# An antibody Fv against an Hpt domain from Candidatus Kryptonium thompsoni

The binder covers a largely hydrophobic surface of this Hpt domain-containing protein, running from its N-terminal tail across neighbouring helices, with charged side chains around the rim. Every structure and binding outcome here is a computed prediction, not a measurement.

Target: MGDIPADEWKKLIKFFIDTAEEKVNQMKKALETKDLKVIQLYAHQLKGSGEAFGFQEITEISELIEQKCILDSCSDDELCKMIQKLSDTIEKFKSRYIN

Starting Fv: VH: QVQLVQSGAEVKKPGASVKVSCKASGYTSTGYFVSWVRQAPGQGLEWMGVIVDPTGAFYAQKLQGRVTMTTDTSTSTAYMELRSLRSDDTAVYYCARIWRMTSDVWGQGTTVTVSS VL: DIQMTQSPSSLSASVGDRVTITCRASEDLFLPPSWYQQKPGKAPKLLIYANDKLQTGVPSRFSGSGSGTDFTLTISSLQPEDFATYYCQQRFPALTFGQGTKLEIK

Here is the predicted structure of the unmutated complex.
Amino acid sequence: MGDIPADEWKKLIKFFIDTAEEKVNQMKKALETKDLKVIQLYAHQLKGSGEAFGFQEITEISELIEQKCILDSCSDDELCKMIQKLSDTIEKFKSRYIN
Amino acid sequence: QVQLVQSGAEVKKPGASVKVSCKASGYTSTGYFVSWVRQAPGQGLEWMGVIVDPTGAFYAQKLQGRVTMTTDTSTSTAYMELRSLRSDDTAVYYCARIWRMTSDVWGQGTTVTVSS
Amino acid sequence: DIQMTQSPSSLSASVGDRVTITCRASEDLFLPPSWYQQKPGKAPKLLIYANDKLQTGVPSRFSGSGSGTDFTLTISSLQPEDFATYYCQQRFPALTFGQGTKLEIK
Repeated sequence: MGDIPADEWKKLIKFFIDTAEEKVNQMKKALETKDLKVIQLYAHQLKGSGEAFGFQEITEISELIEQKCILDSCSDDELCKMIQKLSDTIEKFKSRYIN
Repeated sequence: QVQLVQSGAEVKKPGASVKVSCKASGYTSTGYFVSWVRQAPGQGLEWMGVIVDPTGAFYAQKLQGRVTMTTDTSTSTAYMELRSLRSDDTAVYYCARIWRMTSDVWGQGTTVTVSS
Repeated sequence: DIQMTQSPSSLSASVGDRVTITCRASEDLFLPPSWYQQKPGKAPKLLIYANDKLQTGVPSRFSGSGSGTDFTLTISSLQPEDFATYYCQQRFPALTFGQGTKLEIK
């Protein structure tokens, strides 16, 4: 019986969610200085974490943000909206998987 | 093609330690989101723990205090060290990549035999 | 904690048979389970994820179904390479393997 207890699994998911929230915070700050490389980096990381935990909406939004940064193909306003949507999605998953 | 390649078989005495490696090939990996699972002879699969980032590893309660899981990002290699070995630690040890909280790619296994 | 109980524990069948393996959780699962195949001396192989999603490279004769506490792996027409042990796995709120179902040649 090497099963993970439910409370340990919630700690793992909470660790992921807390880290994702901080990365989104950093993306918002990077947008103030138009540092697309920082936004790209964190979006890339969240895409990978989303795949590992099966948070498909996080993965999809993060991939879109990453691509827009690579192409330098959207306005700051568009990028702000996408980052906010990512933030909102993370909060939705926090409510679903923690408690 | 993605593969996880593990280190070779080990024979150990009770009280010793073992450290098993798991190297990703076919893609670049940081060694994170790798779980470790073991299987005693004739038994089912037993989860041991998971590495999630440099500061976060989560271990099965039964193994807490005896196991350490680490990564070497420069070589895309994850490590599992089990200390204070007992005869009931005899098992095949597997690493597996976590995808959608499911183990989608498995290493070939490392047999660890603990005998007096 | 949630227990995952497979039935049967072992099963004998012939090539061409339709085979059904059941996995029952002690409580409703939040996330759908996964199914693995393991042959002697080999690592487990993921067959089905999220209850009914077929992993890349897995033959279409494998399928998964179920909801709540009761889940089923089905092999529609058994092939010689399908004789193995099968495990279900619950993956949230805890990570738990079933005890396994050994499928043997009749």

Numbering is sequential along each chain. Binder residues are marked VH or VL, and residues without that mark belong to the target.

At the start, VL CDR-L3 and nearby framework residues lie along the tail and the beginning of the first helix, from Met1 to Ile13. VH CDR-H2 covers Lys11, Leu12 and Phe15, while CDR-H1 and CDR-H3 meet the helix end from Ser49 to Gly54. Tyr97 lies at the edge, under VL CDR-L1. Each variant makes one replacement in the template, the top-ranked design at that point, and is compared with it.

## The N-terminal tail and first helix

VL L95F enlarges a CDR-L3 leucine that rests against Ile4 and shares a backbone hydrogen bond with it. The variant ranks worse, and the prediction cannot place it reliably on the target. Phenylalanine is still hydrophobic, so shape is the likelier problem: a rigid ring may push apart the paired backbones.

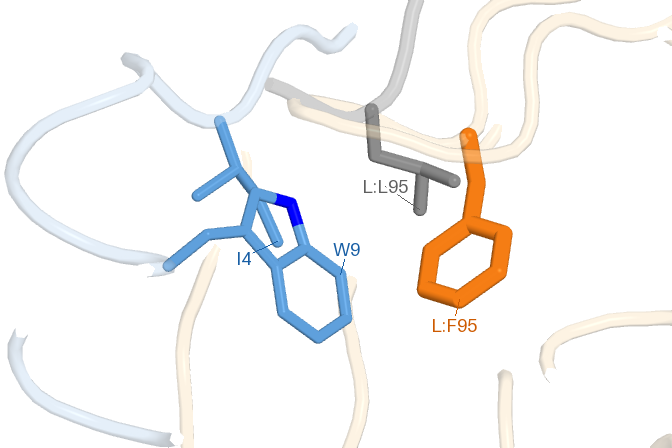
VL L95F beside target Ile4 and Trp9, with the old side chain in gray, the new one in orange and target residues in blue. Here and below, any dashes link polar atoms that lie close in one sampled model; the text follows the consensus of the predictions, so the two can differ.

Nearby, VL P93W puts a tryptophan in place of the proline that touches Ala6. Predicted affinity is lower, with no dependable binding arrangement. Proline restricts the backbone, and its loss may loosen CDR-L3; the indole may also be hard to accommodate.

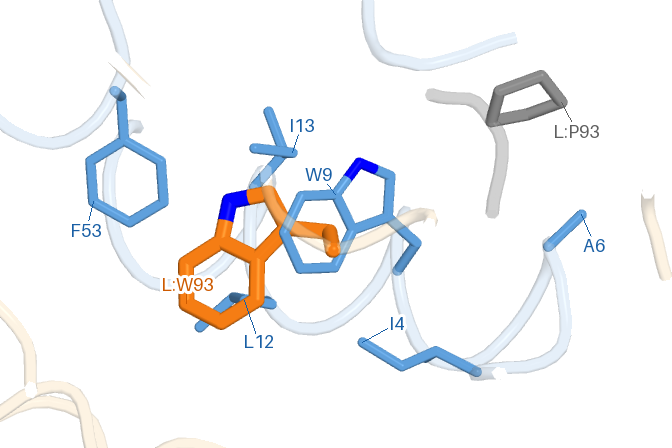
VL P93W laid onto the template's pose, near target Ala6, Trp9 and Leu12.

In CDR-H2, VH Phe58 covers Lys11, Leu12 and Phe15, and VH F58Q trades its ring for an amide. This is expected to be a weaker binder, and its position on the target is uncertain. A polar side chain is probably a poor cover for leucine, phenylalanine and the hydrocarbon stem of lysine.

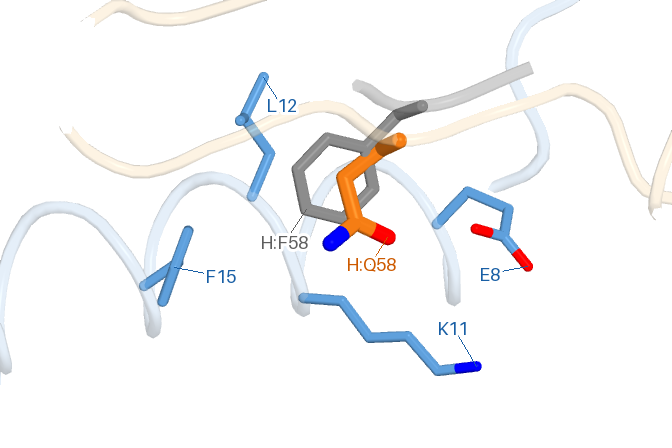
VH F58Q with target Glu8, Lys11, Leu12 and Phe15.

## The helix end at Ala52

VH R100P alters a CDR-H3 residue that lies against Gly54 and makes backbone hydrogen bonds with Glu51 and Ala52. It ranks worse, and no trustworthy complex emerges. Proline has no amide hydrogen to donate and limits the backbone's angles, either of which could disrupt that pairing.

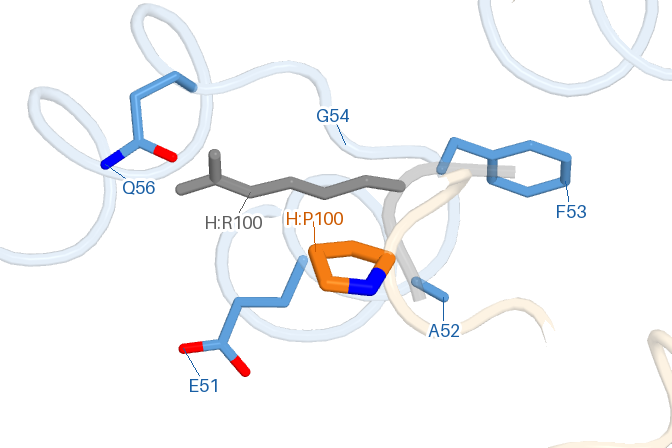
VH R100P beside the target segment from Glu51 to Gly54.

## Along CDR-L3, from Asp3 to Tyr97

The VL T96H variant swaps the threonine touching Asp3 for histidine. Predicted affinity drops, and the docking is unreliable. The contacts offer no clear explanation, though an imidazole may need more room than the tail leaves.

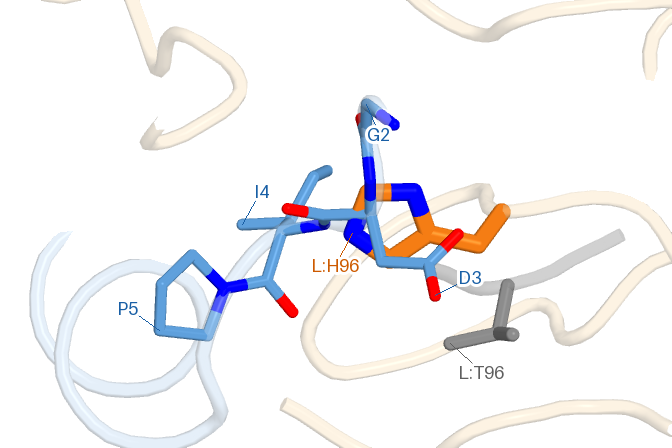
VL T96H laid onto the template's pose, beside target Gly2, Asp3, Ile4 and Pro5.

VL F92Y adds a hydroxyl to the ring that sits against Trp9, Ile13 and Tyr97. The variant ranks better and becomes the template. The tyrosine keeps those neighbours, reaches Lys10 and forms a hydrogen bond to the backbone of Tyr97. The gain probably comes from adding a polar bond at the edge of the hydrophobic patch without giving up the ring.

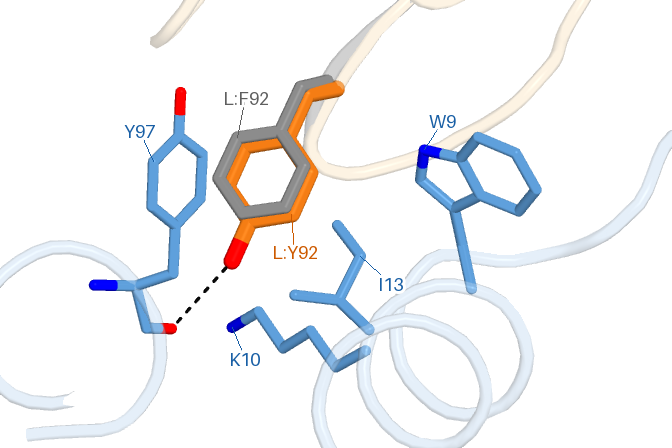
VL F92Y among target Trp9, Lys10, Ile13 and Tyr97.

## The patch around Trp9 and Phe53

In CDR-H3, VH I98M replaces an isoleucine that only grazes Ala52 in the current template. Predicted affinity is higher, and the methionine is carried forward alongside VL Tyr92. It contacts Trp9 and Phe53 as well as Ala52. A longer, unbranched side chain seems able to reach aromatic surface that isoleucine leaves uncovered.

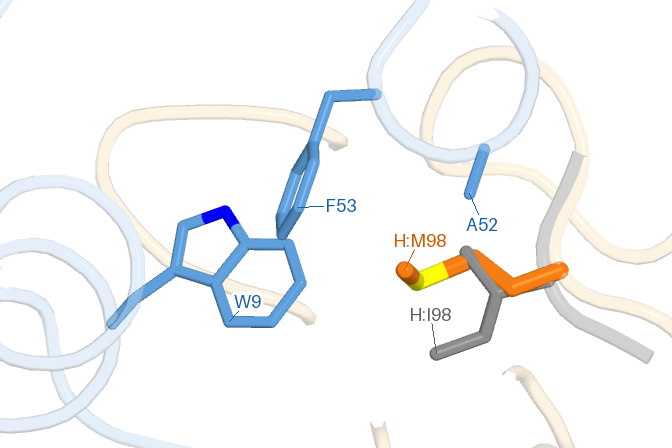
VH I98M with target Trp9, Ala52 and Phe53.

## Pro5, Ala6 and the first helix

VL Ala94 sits against Pro5 and Ala6, and VL A94I gives it a larger, branched side chain. The variant ranks far worse and has no well-defined place on the target. Extra bulk probably crowds the spot where the tail enters the helix, next to the backbone bond made by VL Leu95.

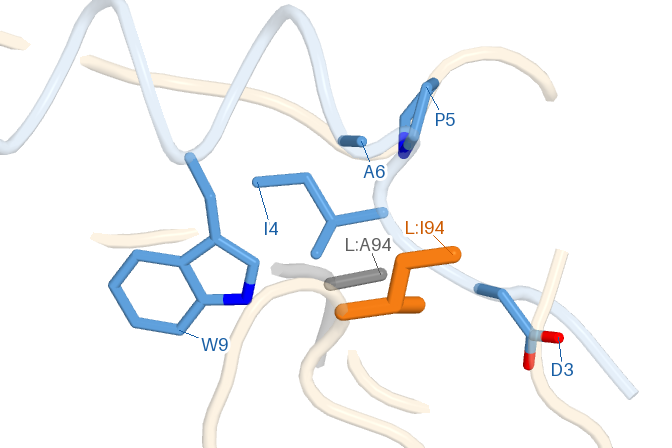
VL A94I beside target Ile4, Pro5, Ala6 and Trp9.

VL A94L puts leucine, which branches one carbon farther out, at the same alanine beside Pro5 and Ala6. A much weaker binder is expected, again without a reliable complex. Since both isomers fare badly, size looks more important here than where the branch falls.

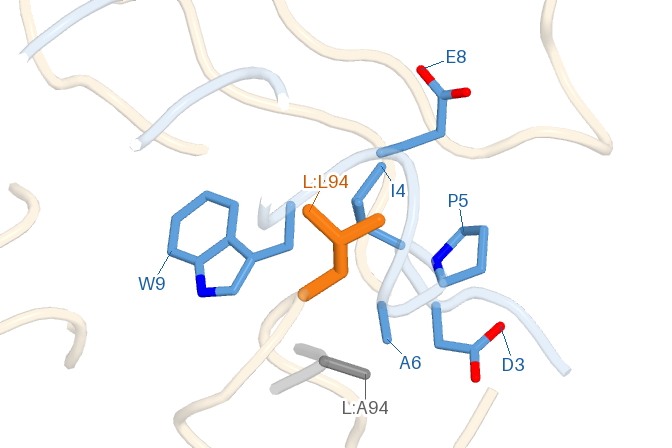
VL A94L laid onto the template's pose, near target Pro5, Ala6 and Trp9.

VH F58D brings a short acidic side chain to the phenylalanine position that now contacts Lys11 and Leu12. Predicted affinity is far lower, and the binding mode is unresolved. Although Lys11 might seem a natural partner for aspartate, this result and the glutamine one both suggest that the site needs nonpolar cover. Repulsion from nearby Glu8 could add to the cost.

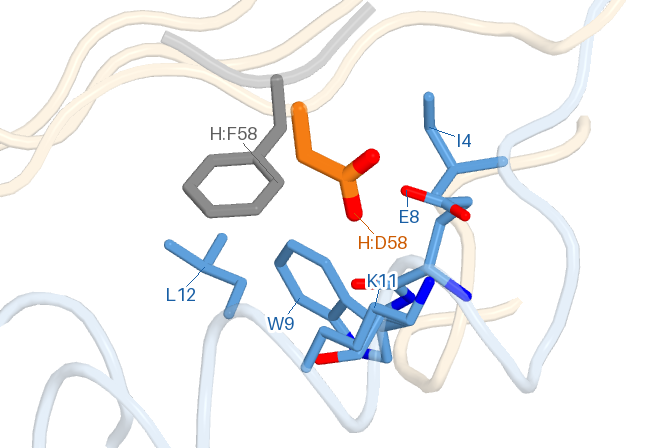
VH F58D laid onto the template's pose, near target Glu8, Lys11 and Leu12.

## The edge at Arg96 and Tyr97

In CDR-L1, VL F30W enlarges the ring that lies against Arg96 and Tyr97. The ranking is essentially unchanged, and the template keeps phenylalanine. The tryptophan only brushes Arg96 and no longer meets Tyr97, while VL Pro93 loses touch with Ala6. Those contacts apparently contribute little.

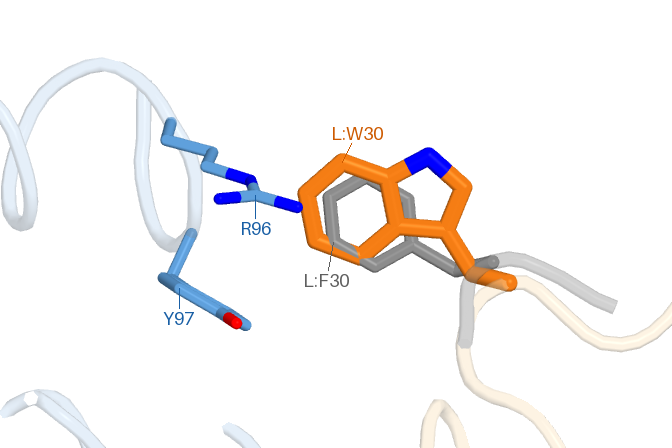
VL F30W with target Arg96 and Tyr97.

## The hydrophobic centre and its borders

VL P93I returns to the proline next to Ala6, this time with an aliphatic side chain. It ranks far worse, and the prediction settles on no credible arrangement. With both tryptophan and isoleucine unfavourable, and the Ala6 contact seemingly dispensable, the proline's main role is probably to shape the loop.

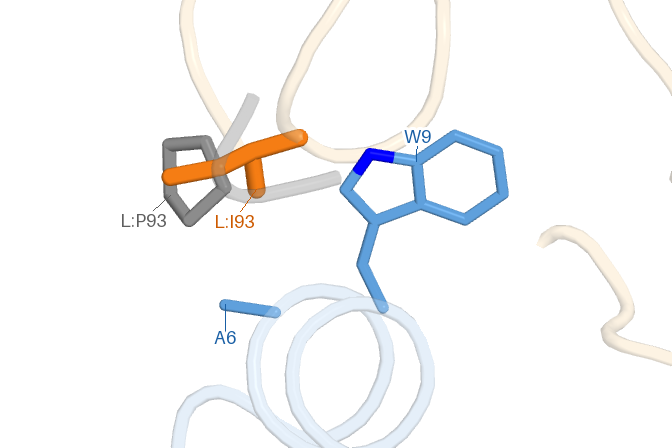
VL P93I near target Ala6 and Trp9.

VH Met101 reaches among Trp9, Phe53, Phe55 and Tyr97 while its backbone bonds to Ala52, and VH M101Y makes it aromatic. Predicted affinity falls steeply, leaving the docking in doubt. Methionine can bend to fit between the target's rings, whereas a rigid tyrosine may clash with them or bury its hydroxyl without a partner.

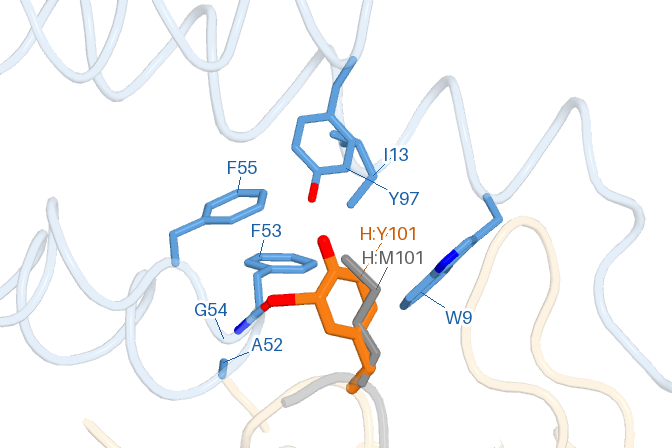
VH M101Y among target Trp9, Ala52, Phe53, Phe55 and Tyr97.

With VH V50F, a phenyl ring replaces the CDR-H2 valine that touches Leu12. This variant is expected to bind much more weakly, and it cannot be positioned with any certainty. The space over Leu12 is probably already filled, so a ring would hold the two surfaces apart.

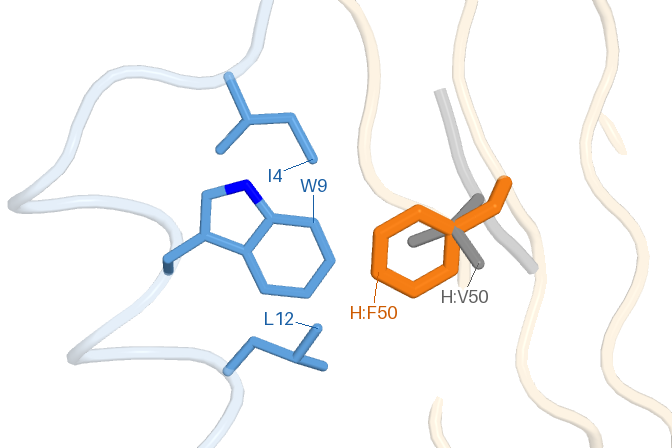
VH V50F near target Ile4, Trp9 and Leu12.

VH V52E introduces a charge at a valine that contacts Leu12 and Phe53 in the template. The variant ranks far better and becomes the new template. The glutamate gives up those hydrophobic contacts and forms a salt bridge with Lys23, which it is long enough to reach.

The interface also shifts elsewhere. VH Gly31 gains a backbone hydrogen bond with Ser49, VH Tyr32 meets Gly48, and VH Phe33 meets Phe15. Meanwhile VH Glu46 and VH Trp47 let go of Gly2, and VL Pro93 leaves Ala6. The improvement may therefore reflect both the charge pair and a closer seating of CDR-H1.

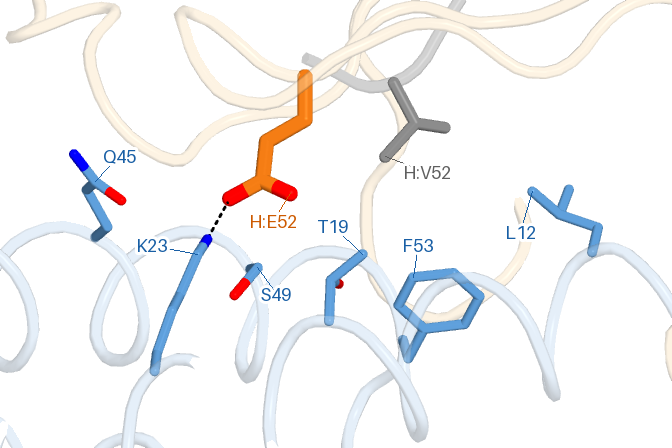
VH V52E with target Leu12, Thr19, Lys23 and Phe53.

## The surface under CDR-H1

VH F33L shrinks a side chain that spans Phe15, Phe16, Ser49, Ala52 and Phe53. Predicted affinity stays about level, and the template is retained. Leucine keeps Ser49, Ala52 and Phe53 but falls short of Phe15 and Phe16, suggesting that an aromatic ring is not essential here.

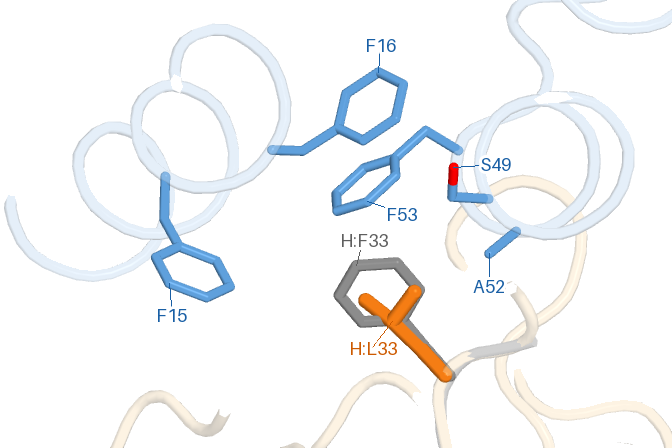
VH F33L with target Phe15, Phe16, Ser49, Ala52 and Phe53.

VH F33I puts isoleucine at that same phenylalanine, between the Phe15 and Ala52 helices. It ranks about level with the template, which keeps its phenylalanine. Isoleucine touches only Ala52 and Phe53, and VH Arg100 picks up a contact with Gln56. All three side chains cover Ala52 and Phe53, so that may be what matters at this position.

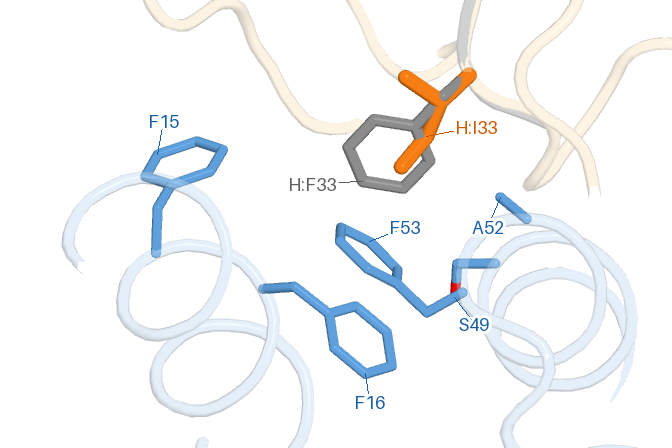
VH F33I with target Phe15, Phe16, Ser49, Ala52 and Phe53.

VH G31D adds an acidic side chain to the glycine whose backbone bonds with Ser49. A far weaker binder is predicted. The aspartate forms a hydrogen bond to His44, but the Ser49 bond disappears, VH Tyr32 leaves Gly48, and VH Phe33 loses Phe15 and Phe16. New contacts from VH Thr55 to Phe15, VH Arg100 to Gln56 and VL Pro93 to Ala6 do not make up for this. Glycine probably lets the loop lie closer to the helix than aspartate allows.

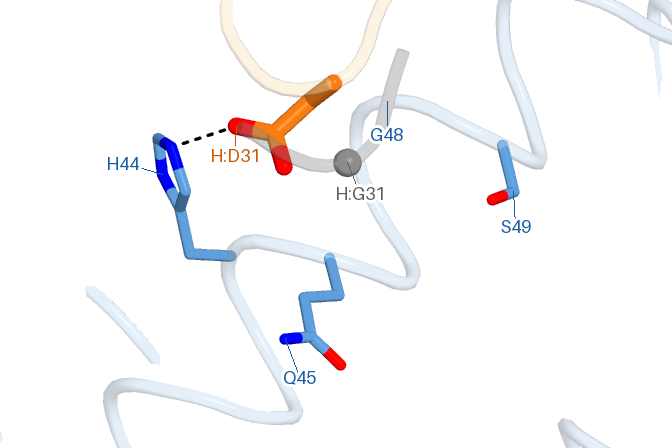
VH G31D near target His44, Gln45, Gly48 and Ser49.

## The complete interface

The best design overall carries VL F92Y + VH I98M + VH V52E. It ranks far better than the starting Fv, and its interface is predicted with confidence.

Final Fv: VH: QVQLVQSGAEVKKPGASVKVSCKASGYTSTGYFVSWVRQAPGQGLEWMGVIEDPTGAFYAQKLQGRVTMTTDTSTSTAYMELRSLRSDDTAVYYCARMWRMTSDVWGQGTTVTVSS VL: DIQMTQSPSSLSASVGDRVTITCRASEDLFLPPSWYQQKPGKAPKLLIYANDKLQTGVPSRFSGSGSGTDFTLTISSLQPEDFATYYCQQRYPALTFGQGTKLEIK

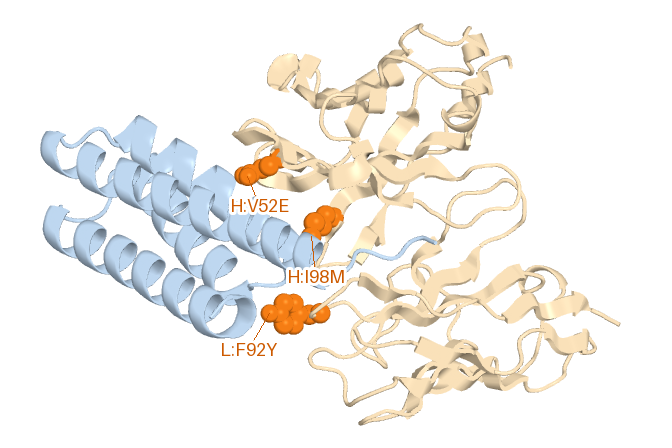
The whole final complex, with the target in pale blue, the binder in pale orange and side chains that differ from the start as orange spheres.

## What this target wants from a binder

The predictions favor flexible hydrophobic side chains over the aromatic centre around Trp9 and Phe53, supplied by methionines at VH 98 and VH 101. On the first helix, they favor a compact valine at VH 50 over Leu12, and phenylalanine at VH 58 over Lys11, Leu12 and Phe15. Polar groups pay off in the models where they find a partner without displacing the surrounding loops: VH Glu52 with Lys23, and VL Tyr92 with the backbone of Tyr97.

Backbone hydrogen bonds appear to hold the binder in register, joining VL Leu95 to Ile4, VH Arg100 to Glu51 and Ala52, VH Met101 to Ala52, and VH Gly31 to Ser49. The predictions favor keeping those residues, along with proline at VL 93, alanine at VL 94 and threonine at VL 96. There is more freedom at VH 33, where leucine or isoleucine serves about as well as phenylalanine, and at VL 30, which tolerates tryptophan.

They argue against added bulk along the target's tail, rings at VH 50 or VH 101, glutamine or aspartate at VH 58, proline at VH 100, and a new side-chain bond at VH 31 that costs the loop its close fit to the helix.